Mutants of a helical minibinder against a PTS sugar transporter subunit IIA

The starting design is an 84-residue minibinder that lays its second helix across PTS sugar transporter subunit IIA from Coriobacteriales, with its first and third helices touching the edges of the site. The structures and binding effects described here are all computed, and none has been measured.

Target sequence: MPGRAGEKGEVVAVTTFRVSPEDALLGLKASSEEEVIHQLCEHLTAQKTIVPGYEESLLEREDNYPTGLELGEICAAIPHTDPQYARATKLVVATLANPVAWKNMEDPDEQVQVSVVVLSLFDKPEKQIDAFQKIMGVIQDQDTLKKALNASNVDEVVDIFN

Starting binder sequence: MSEESRPRVEEYRKKGNLKDLRFILILAYQQLFELLEEAKKRIKRGDYDKDFFDLVGKLAVYFYEMAVAVKLEDEKERAEKYHN

Predicted complex (target, then binder):
Amino acid sequence: MPGRAGEKGEVVAVTTFRVSPEDALLGLKASSEEEVIHQLCEHLTAQKTIVPGYEESLLEREDNYPTGLELGEICAAIPHTDPQYARATKLVVATLANPVAWKNMEDPDEQVQVSVVVLSLFDKPEKQIDAFQKIMGVIQDQDTLKKALNASNVDEVVDIFN
Amino acid sequence: MSEESRPRVEEYRKKGNLKDLRFILILAYQQLFELLEEAKKRIKRGDYDKDFFDLVGKLAVYFYEMAVAVKLEDEKERAEKYHN
């Protein structure tokens, strides 16, 4: 079979961010930002897409540069951290069973009640801004967020974010 | 890079979501700051990789263009409110 040059276990960087069905997590139950982040990191660890240190790095970055977004009735967070701990480039989308308090990106002394979390995993830094522009293009619309939050299956979320 | 920023700003303007441009500007600022810190480390150790420093320069121009676009759109929106 020709074309096996990329089989050395290296993850091929995706030039566009996508949500795979396995990375849409519906109705995630958590009582804190830390619990949400932990569950997302357990997911990524099981996929072998992160290495030790990722969760600690993500929590530290969230504390220093919070990602809670005041978007209206339904709010979102976009956690992300240093590429050195990542072994893939992709999105993980979680809808939360109950809103979870998250520090506000624009004012860290304030909190927003987050119902949708879009984790951006980066193994290379050069496309970060383009990825965030794509994410904002999706979550800026309250009707779109409501559809994601009310989704009954992962394919609905995949369609929204792809 | 500067050409890519103009079409994306116009997409946000068409949708009327100027606050989302502010979020993108904050994220771009954070990325630029991190790259500038890395640039200082590379200068100290004598690592003058042209592609890296060219990338830093292009990102700084991109950040400036985004900041200007946000400012111009905010001024336009305020002017429209006083005409209505």
């Amino acid at each position: 079979m020709p074309g096996r040059a990329g089989e050395k276990g290296e993850v091929v960087a995706v030039t566009t961010f996508r949500v795979s069905p396995e990375d849409a997590l519906l109705g995630l139950k958590a009582s804190s930002e830390e619990e949400v982040i932990h569950q997302l990191c357990e997911h990524l660890t099981a996929q072998k897409t992160i290495v030790p240190g990722y969760e600690e790095s993500l929590l530290e970055r969230e504390d220093n540069y919070p990602t809670g977004l005041e978007l209206g009735e339904i709010c979102a967070a976009i956690p992300h951290t240093d590429p050195q701990y990542a072994r893939a480039t992709k999105l993980v989308v979680a809808t939360l069973a109950n809103p979870v308090a998250w520090k506000n990106m624009e004012d860290p002394d304030e909190q927003v009640q987050v119902s949708v979390v879009v984790l951006s995993l980066f193994d290379k830094p050069e496309k970060q801004i383009d990825a965030f522009q794509k994410i904002m293009g999706v979550i800026q619309d309250q009707d779109t967020l409501k559809k994601a939050l009310n989704a009954s299956n992962v394919d609905e979320v995949v369609d929204i974010f792809n | 890079m500067s050409e890519e920023s103009r079409p994306r700003v116009e997409e946000y303007r068409k949708k009327g979501n100027l606050k989302d441009l502010r979020f993108i500007l904050i994220l771009a600022y954070q990325q630029l700051f991190e790259l500038l810190e890395e640039a200082k480390k590379r200068i100290k150790r004598g690592d003058y990789d042209k592609d890296f420093f060219d990338l830093v320069g292009k990102l700084a121009v991109y950040f400036y263009e985004m900041a200007v676009a946000v400012k111009l759109e905010d001024e336009k929106e305020r002017a429209e409110k006083y005409h209505n």

On binder helix 2, F23, I24, I26, L27 and A28 cover a largely nonpolar target surface that includes L69, L71, I78, M105, I129, F132 and M136. Around them, binder R22 and E34 form salt bridges with target E106 and R61, respectively, and binder Q31 hydrogen-bonds to the backbone of target P125. Binder N17 and D20 lie against target Q140, while R8 on helix 1 and Y62 on helix 3 hydrogen-bond to target Q133. Each mutant is made from, and compared with, the current lead, meaning the best design up to that point.

1. R22K, on helix 2, is predicted to weaken binding. The arginine forms a salt bridge with target E106, whereas the lysine cannot be placed with confidence. Both are positively charged, so arginine's longer reach and broader hydrogen-bonding group may matter, although the uncertain structure leaves this unconfirmed. The starting design remains the current lead.

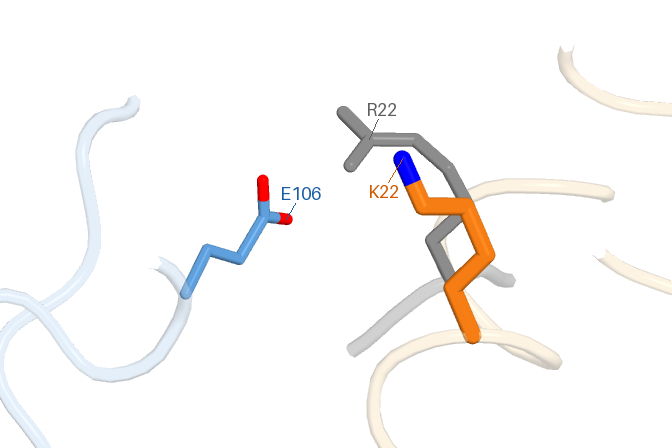
R22K beside target E106, with the old side chain in gray, the new one in orange and the target residue in blue. Each close-up shows one of several predicted models, with close polar atoms joined by dashes; only those that persist from model to model count as bonds in the text.

2. With D20I, near the start of helix 2, predicted affinity rises sharply. Both side chains rest against target M136 and Q140. Elsewhere, binder Y12 gains contact with target G137 and Q140, including a hydrogen bond to the G137 backbone, and binder N17 stops leaning on Q140. A likely explanation is the removal of a charge beside the methionine, where a carboxylate would shed water without finding a positive partner. This mutant becomes the current lead.

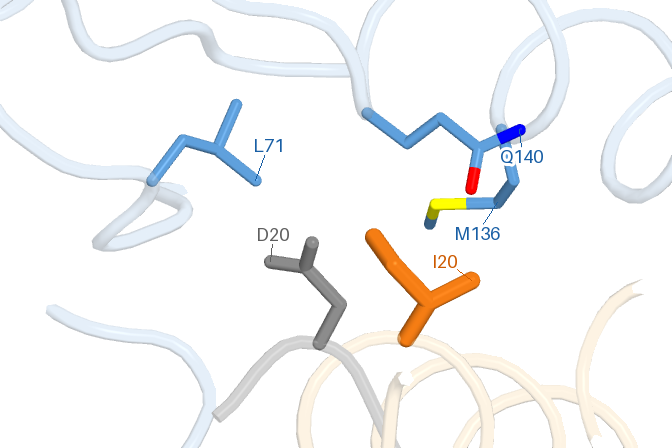
D20I with target L71, M136 and Q140.

3. K19R, on helix 2, leaves predicted binding about the same. The lysine only grazes target E70 and E106, while the arginine lies along E70 and hydrogen-bonds to its backbone. Such a bond at the rim may merely replace one to water. The current lead keeps K19.

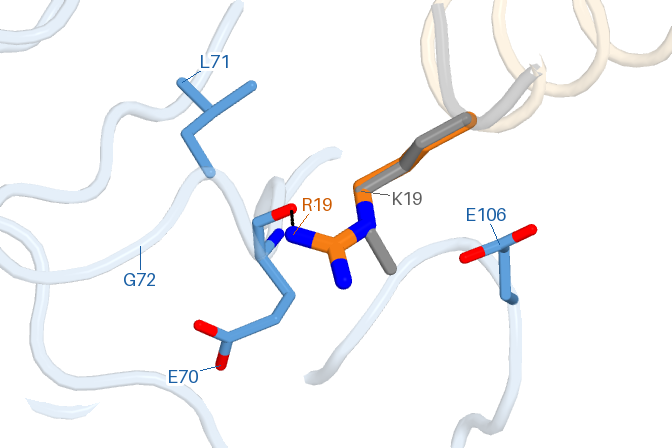
K19R with target E70, L71, G72 and E106.

4. F23Y, on helix 2, is level with the current lead by the score. The phenylalanine contacts target L69, L71, M105, E106 and M136. Tyrosine keeps all of these except L71 and hydrogen-bonds to the backbone of target E70, while binder I26 gains contact with target E106. The gains and the loss appear to balance, and the mutation is not retained.

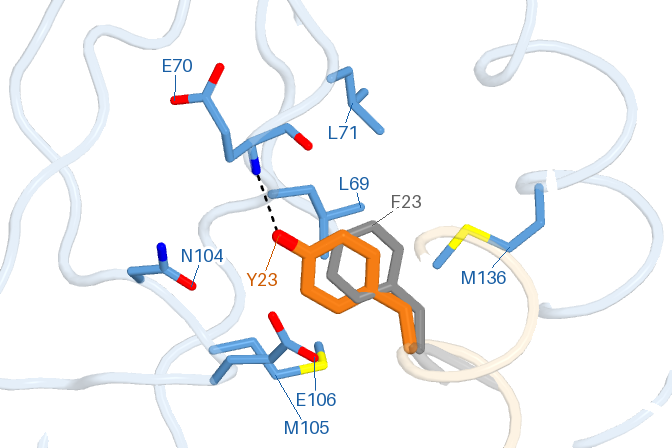
F23Y among target L69, E70, L71, M105, E106 and M136.

5. F23V puts a smaller side chain at the same position, and predicted affinity holds steady. Valine reaches only target L69 and M136. Binder K19 picks up a hydrogen bond to the backbone of target E70, and binder I26 meets target E106. Either these neighbors compensate, or the ring contributes less than its broad footprint suggests. The current lead is unchanged.

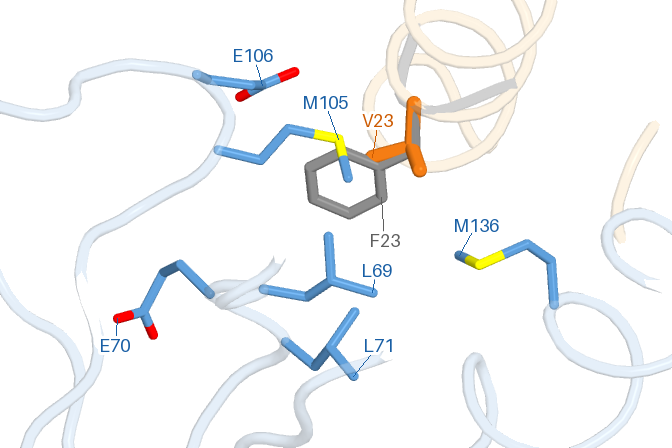
F23V among target L69, E70, L71, M105, E106 and M136.

6. With L27E, in the middle of helix 2, predicted affinity falls steeply. The leucine sits against target I78, M105 and F132. Glutamate keeps only F132 of these, and instead forms a salt bridge with target R61 and hydrogen bonds with H80 and Q128. Binder K19 gains a bond to the backbone of target E70, and binder Y12 loses contact with target M136. The new polar bonds probably cannot repay the lost hydrophobic contact and the cost of burying a charge. L27 stays.

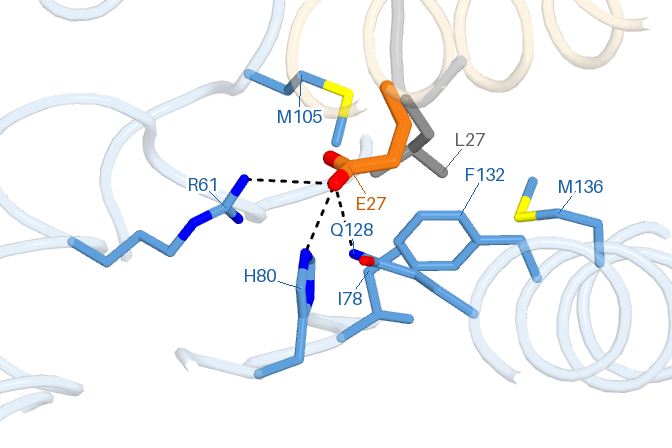
L27E with target R61, I78, H80, M105, Q128 and F132.

7. Y12D, on helix 1, has little effect on predicted binding. The tyrosine hydrogen-bonds to the target backbone at Q133 and G137 and lies against M136, G137 and Q140. Aspartate makes no lasting contact, and binder R8 also ceases to rest on target Q133. The contacts do not explain why these losses are tolerated. The mutation is not carried forward.

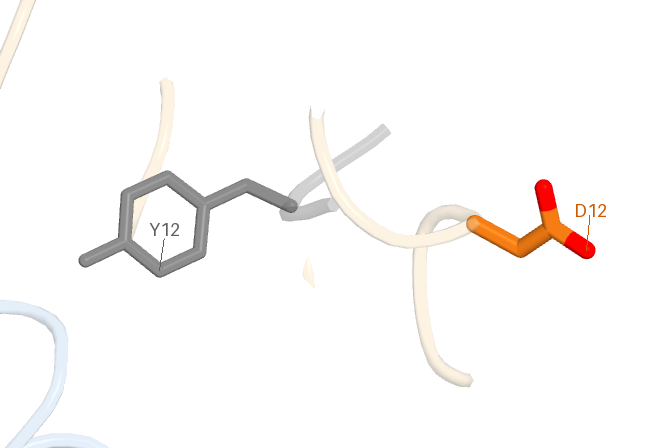
Y12D, with the old binder overlaid on the new pose and no target residue near enough to draw.

8. The Y12H mutant is about as likely to bind as the current lead, by the model. Histidine gives up the tyrosine's contacts and only brushes target Q140. Together with the aspartate result, this suggests that the interface does not depend on position 12. The current lead keeps Y12.

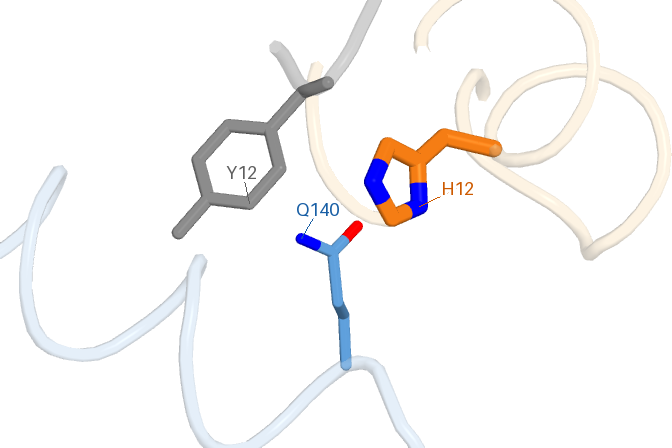
Y12H near target Q140, with the old binder overlaid on the new pose.

9. R8W, on helix 1, leaves predicted affinity essentially unchanged. Arginine and tryptophan both lean on target Q133, so the large ring finds no additional partner and the positive charge seems dispensable. R8 is retained.

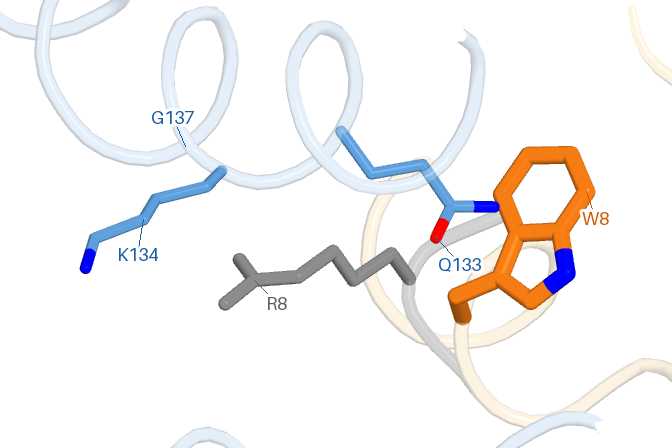
R8W with target Q133, K134 and G137.

10. I24M, on helix 2, is predicted to strengthen binding. In the current lead, the isoleucine touches target Q133 and M136. Methionine keeps both and extends to I129 and F132, although binder Y12 no longer rests on target G137. The longer, unbranched side chain plausibly follows the surface of this target helix more closely. The mutant becomes the current lead.

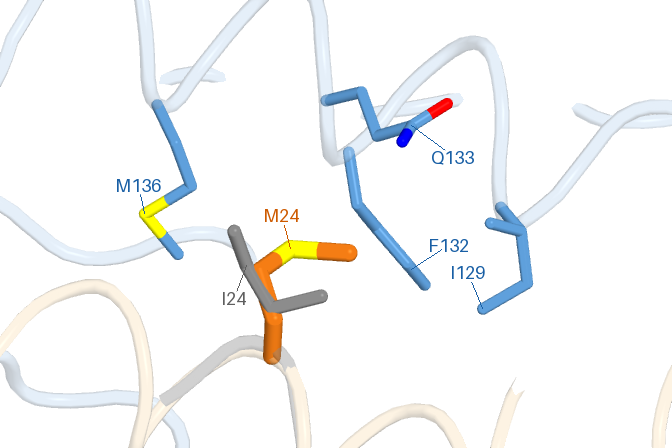
I24M with target I129, F132, Q133 and M136.

11. With G16Y, in the loop between helices 1 and 2, predicted binding is stronger. Glycine has no stable contact, whereas tyrosine covers target M136 and G137 and hydrogen-bonds to the backbone of Q133. The pose shifts, and the backbones of binder K15 and N17 gain hydrogen bonds to target Q140. In exchange, binder M24 loses target I129 and F132, and binder Y62 loses its bond to target Q133. Because G137 has no side chain, it may offer a flat spot for a ring, though the new pose could also contribute. G16Y joins the current lead.

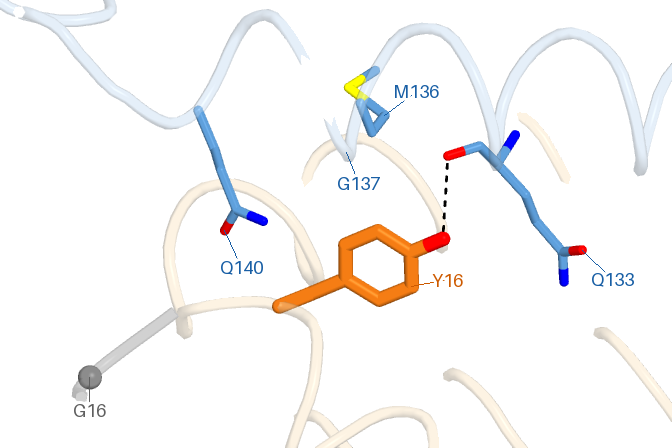
G16Y with target Q133, M136, G137 and Q140, the old binder overlaid on the new pose.

12. L18P, at the start of helix 2, makes no appreciable difference to the score. Neither residue has a persistent contact with the target, and proline is generally better tolerated in the first turn of a helix than in its middle. The current lead keeps L18.

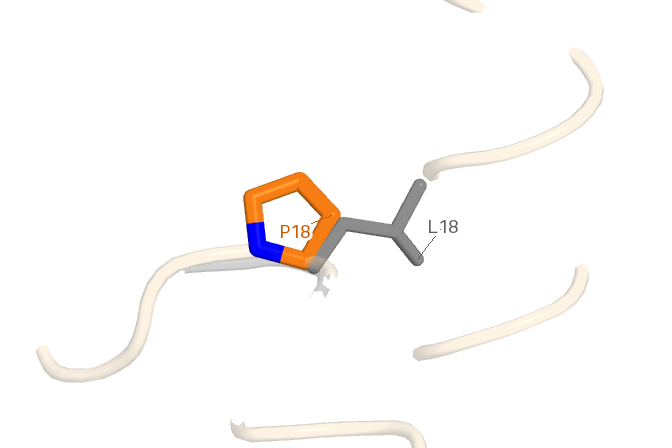
L18P, with no target residue close enough to show.

13. F23Y, now in the background containing Y16 and M24, leaves predicted affinity about where it was. Tyrosine keeps target L69 and M105 and bonds to the E70 backbone, but gives up the phenylalanine's contacts with L71, E106 and M136. Binder I26 gains contact with target E106. Position 23 again appears permissive, and the mutation is set aside.

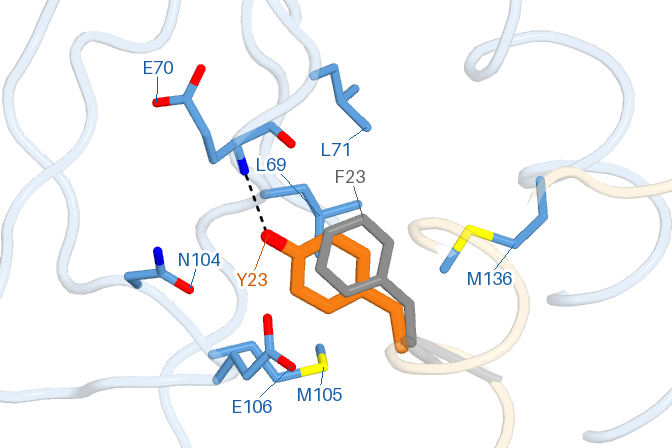
F23Y in the Y16 and M24 background, with target L69, E70, L71, M105, E106 and M136.

14. The combination of Y12E on helix 1, N17R in the loop, and L55I and Y62F on helix 3 is far inferior by the score. E12 hydrogen-bonds to target Q133, which Y12 only skims in the current lead. R17 loses the backbone hydrogen bond from N17 to target Q140 and makes only glancing contact with L71 and Q140. I55 meets target P125 and E126 as the leucine does, and F62 keeps target I129 while adding Q133. Binder Q31 also switches its hydrogen bond from the backbone of target P125 to Q128. Disturbed bonds at both ends of helix 2 may account for the drop, but no single mutation can be blamed. None is retained.

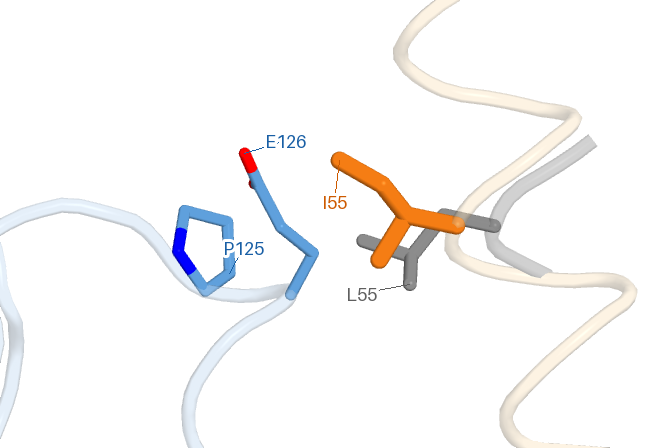
L55I with target P125 and E126.

15. The combination of P7R on helix 1, I20A and F23A on helix 2, and L59V on helix 3 is superior by the score. Position 7 has no regular target contact before or after. A20 keeps the isoleucine's contacts with target M136 and Q140, A23 retains only M136 from the phenylalanine's set, and V59 scarcely reaches target I129, on which L59 rests. Binder K19 loses its bond to the backbone of target E70. The loop, however, engages more fully: Y16 settles against target Q133, and N17 lies against target Q140 and bonds to its backbone. Smaller side chains may let the loop seat better, although the individual effects cannot be separated. All four mutations enter the current lead.

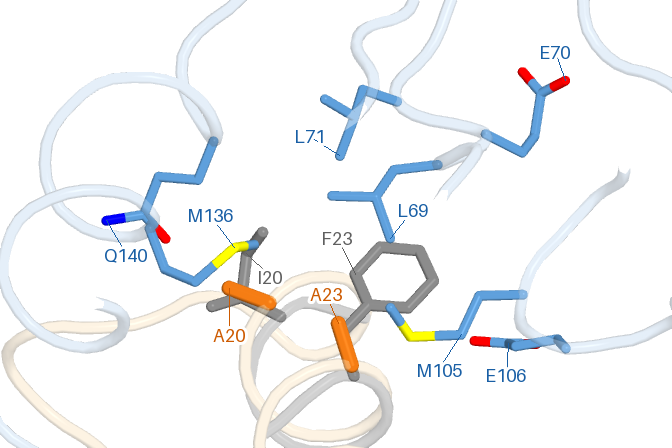
F23A and I20A with target L69, L71, M105, E106, M136 and Q140.

16. With Y16F, in the loop, predicted binding is comparable to that of the current lead. The hydrogen bond to the backbone of target Q133 disappears, but the ring still covers Q133, M136 and G137. Binder Y62 regains its bond to target Q133, and binder L27 loses contact with target I78. The ring therefore seems to matter more than its hydroxyl. Y16 is kept.

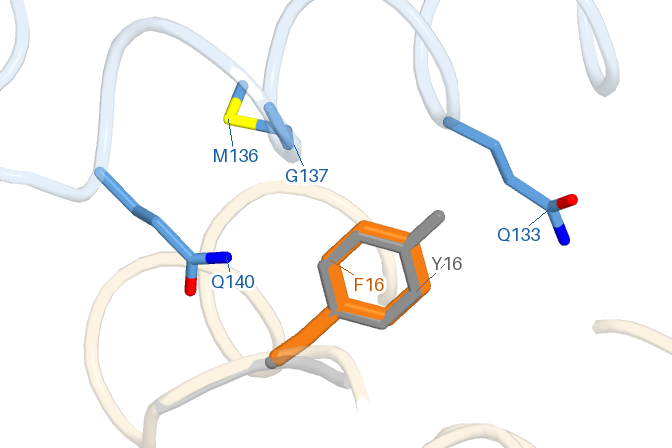
Y16F with target Q133, M136, G137 and Q140.

17. The mutant combining Y16S in the loop with L27I, Q30R and E34D on helix 2 is much less likely to bind, by the model. S16 trades the tyrosine's contacts for a hydrogen bond to the backbone of target Q140. I27 keeps the leucine's partners and adds target L69 and M136. R30 stays against target Y65 and bonds to its backbone, but brings a positive charge close to target R61. D34 preserves the salt bridge to R61 and adds contact and a hydrogen bond with target Q128. As the pose shifts, binder K15 and N17 lose their bonds to Q140, N17 bonds to the backbone of target L71, and binder K19 forms a salt bridge with target E70. The missing ring, the displaced loop and charge repulsion are all plausible causes, but none is isolated. The current lead stands.

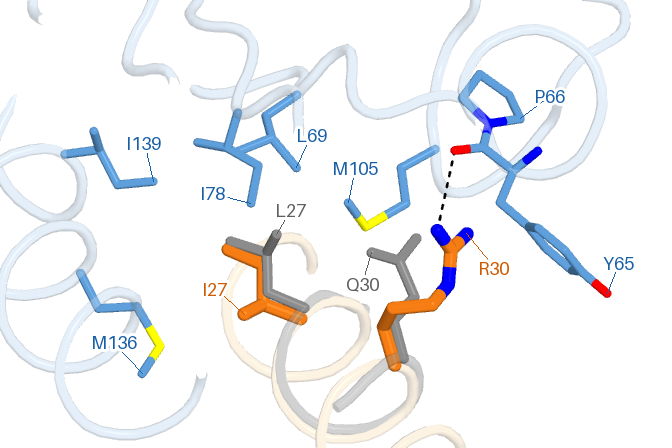
L27I and Q30R with target Y65, L69, I78, M105 and M136, the old binder overlaid on the new pose.

18. K58R, on helix 3, produces no clear change in predicted affinity. The lysine just grazes target I129, while the arginine hydrogen-bonds to the backbone of target E126. As at position 19, an extra peripheral bond seems to add little, and the mutation is not kept.

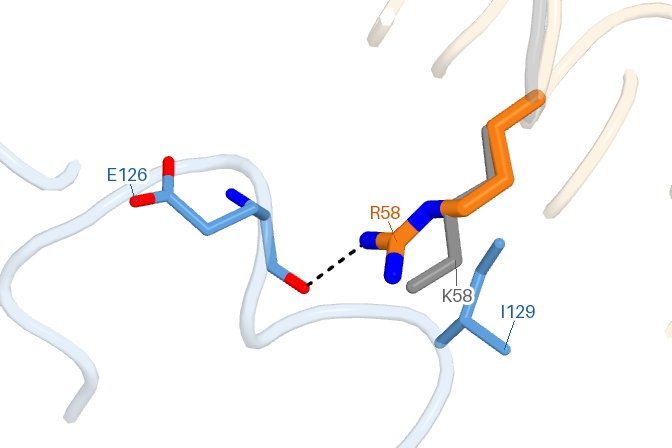
K58R with target E126 and I129.

The best design overall is mutant 15, which differs from the start by P7R, G16Y, D20A, F23A, I24M and L59V. Its predicted binding is far stronger than that of the starting design, and its interface is modelled with confidence.

Final binder sequence: MSEESRRRVEEYRKKYNLKALRAMLILAYQQLFELLEEAKKRIKRGDYDKDFFDLVGKVAVYFYEMAVAVKLEDEKERAEKYHN

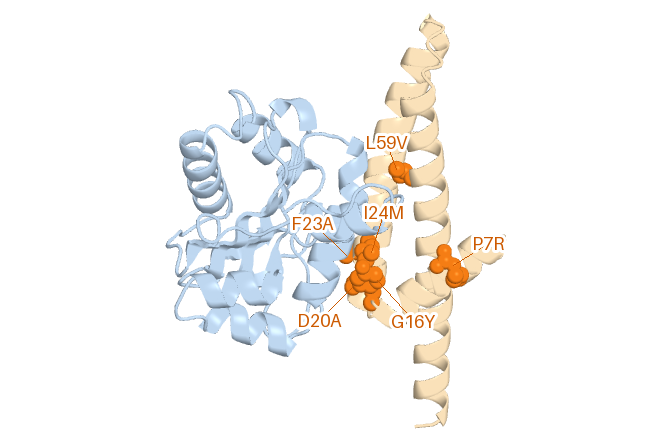
The final complex, with the target in pale blue, the binder in pale orange and the side chains that differ from the start as orange spheres.

Against this target, the predictions favor a nonpolar face on binder helix 2: leucine at 27 against target I78, M105 and F132, methionine at 24 against Q133 and M136, and alanine or isoleucine at 20 beside M136 and Q140. They also favor an aromatic ring at binder position 16 over target M136 and G137, with the neighboring backbone hydrogen-bonded to Q140. Arginine is preferred to lysine at binder position 22, opposite target E106. The best design also keeps binder Q31 bonded to target P125 and binder E34 paired with target R61, though neither was varied alone.

Binder position 23 needs no large side chain, and single mutations at 8, 12, 18, 19 and 58 make little predicted difference. The clearest thing to avoid is an acidic residue at binder position 20 or 27, even where it finds polar partners. More tentatively, the combined mutants argue against loosening the loop's hold on target Q140 or placing a positive charge next to target R61.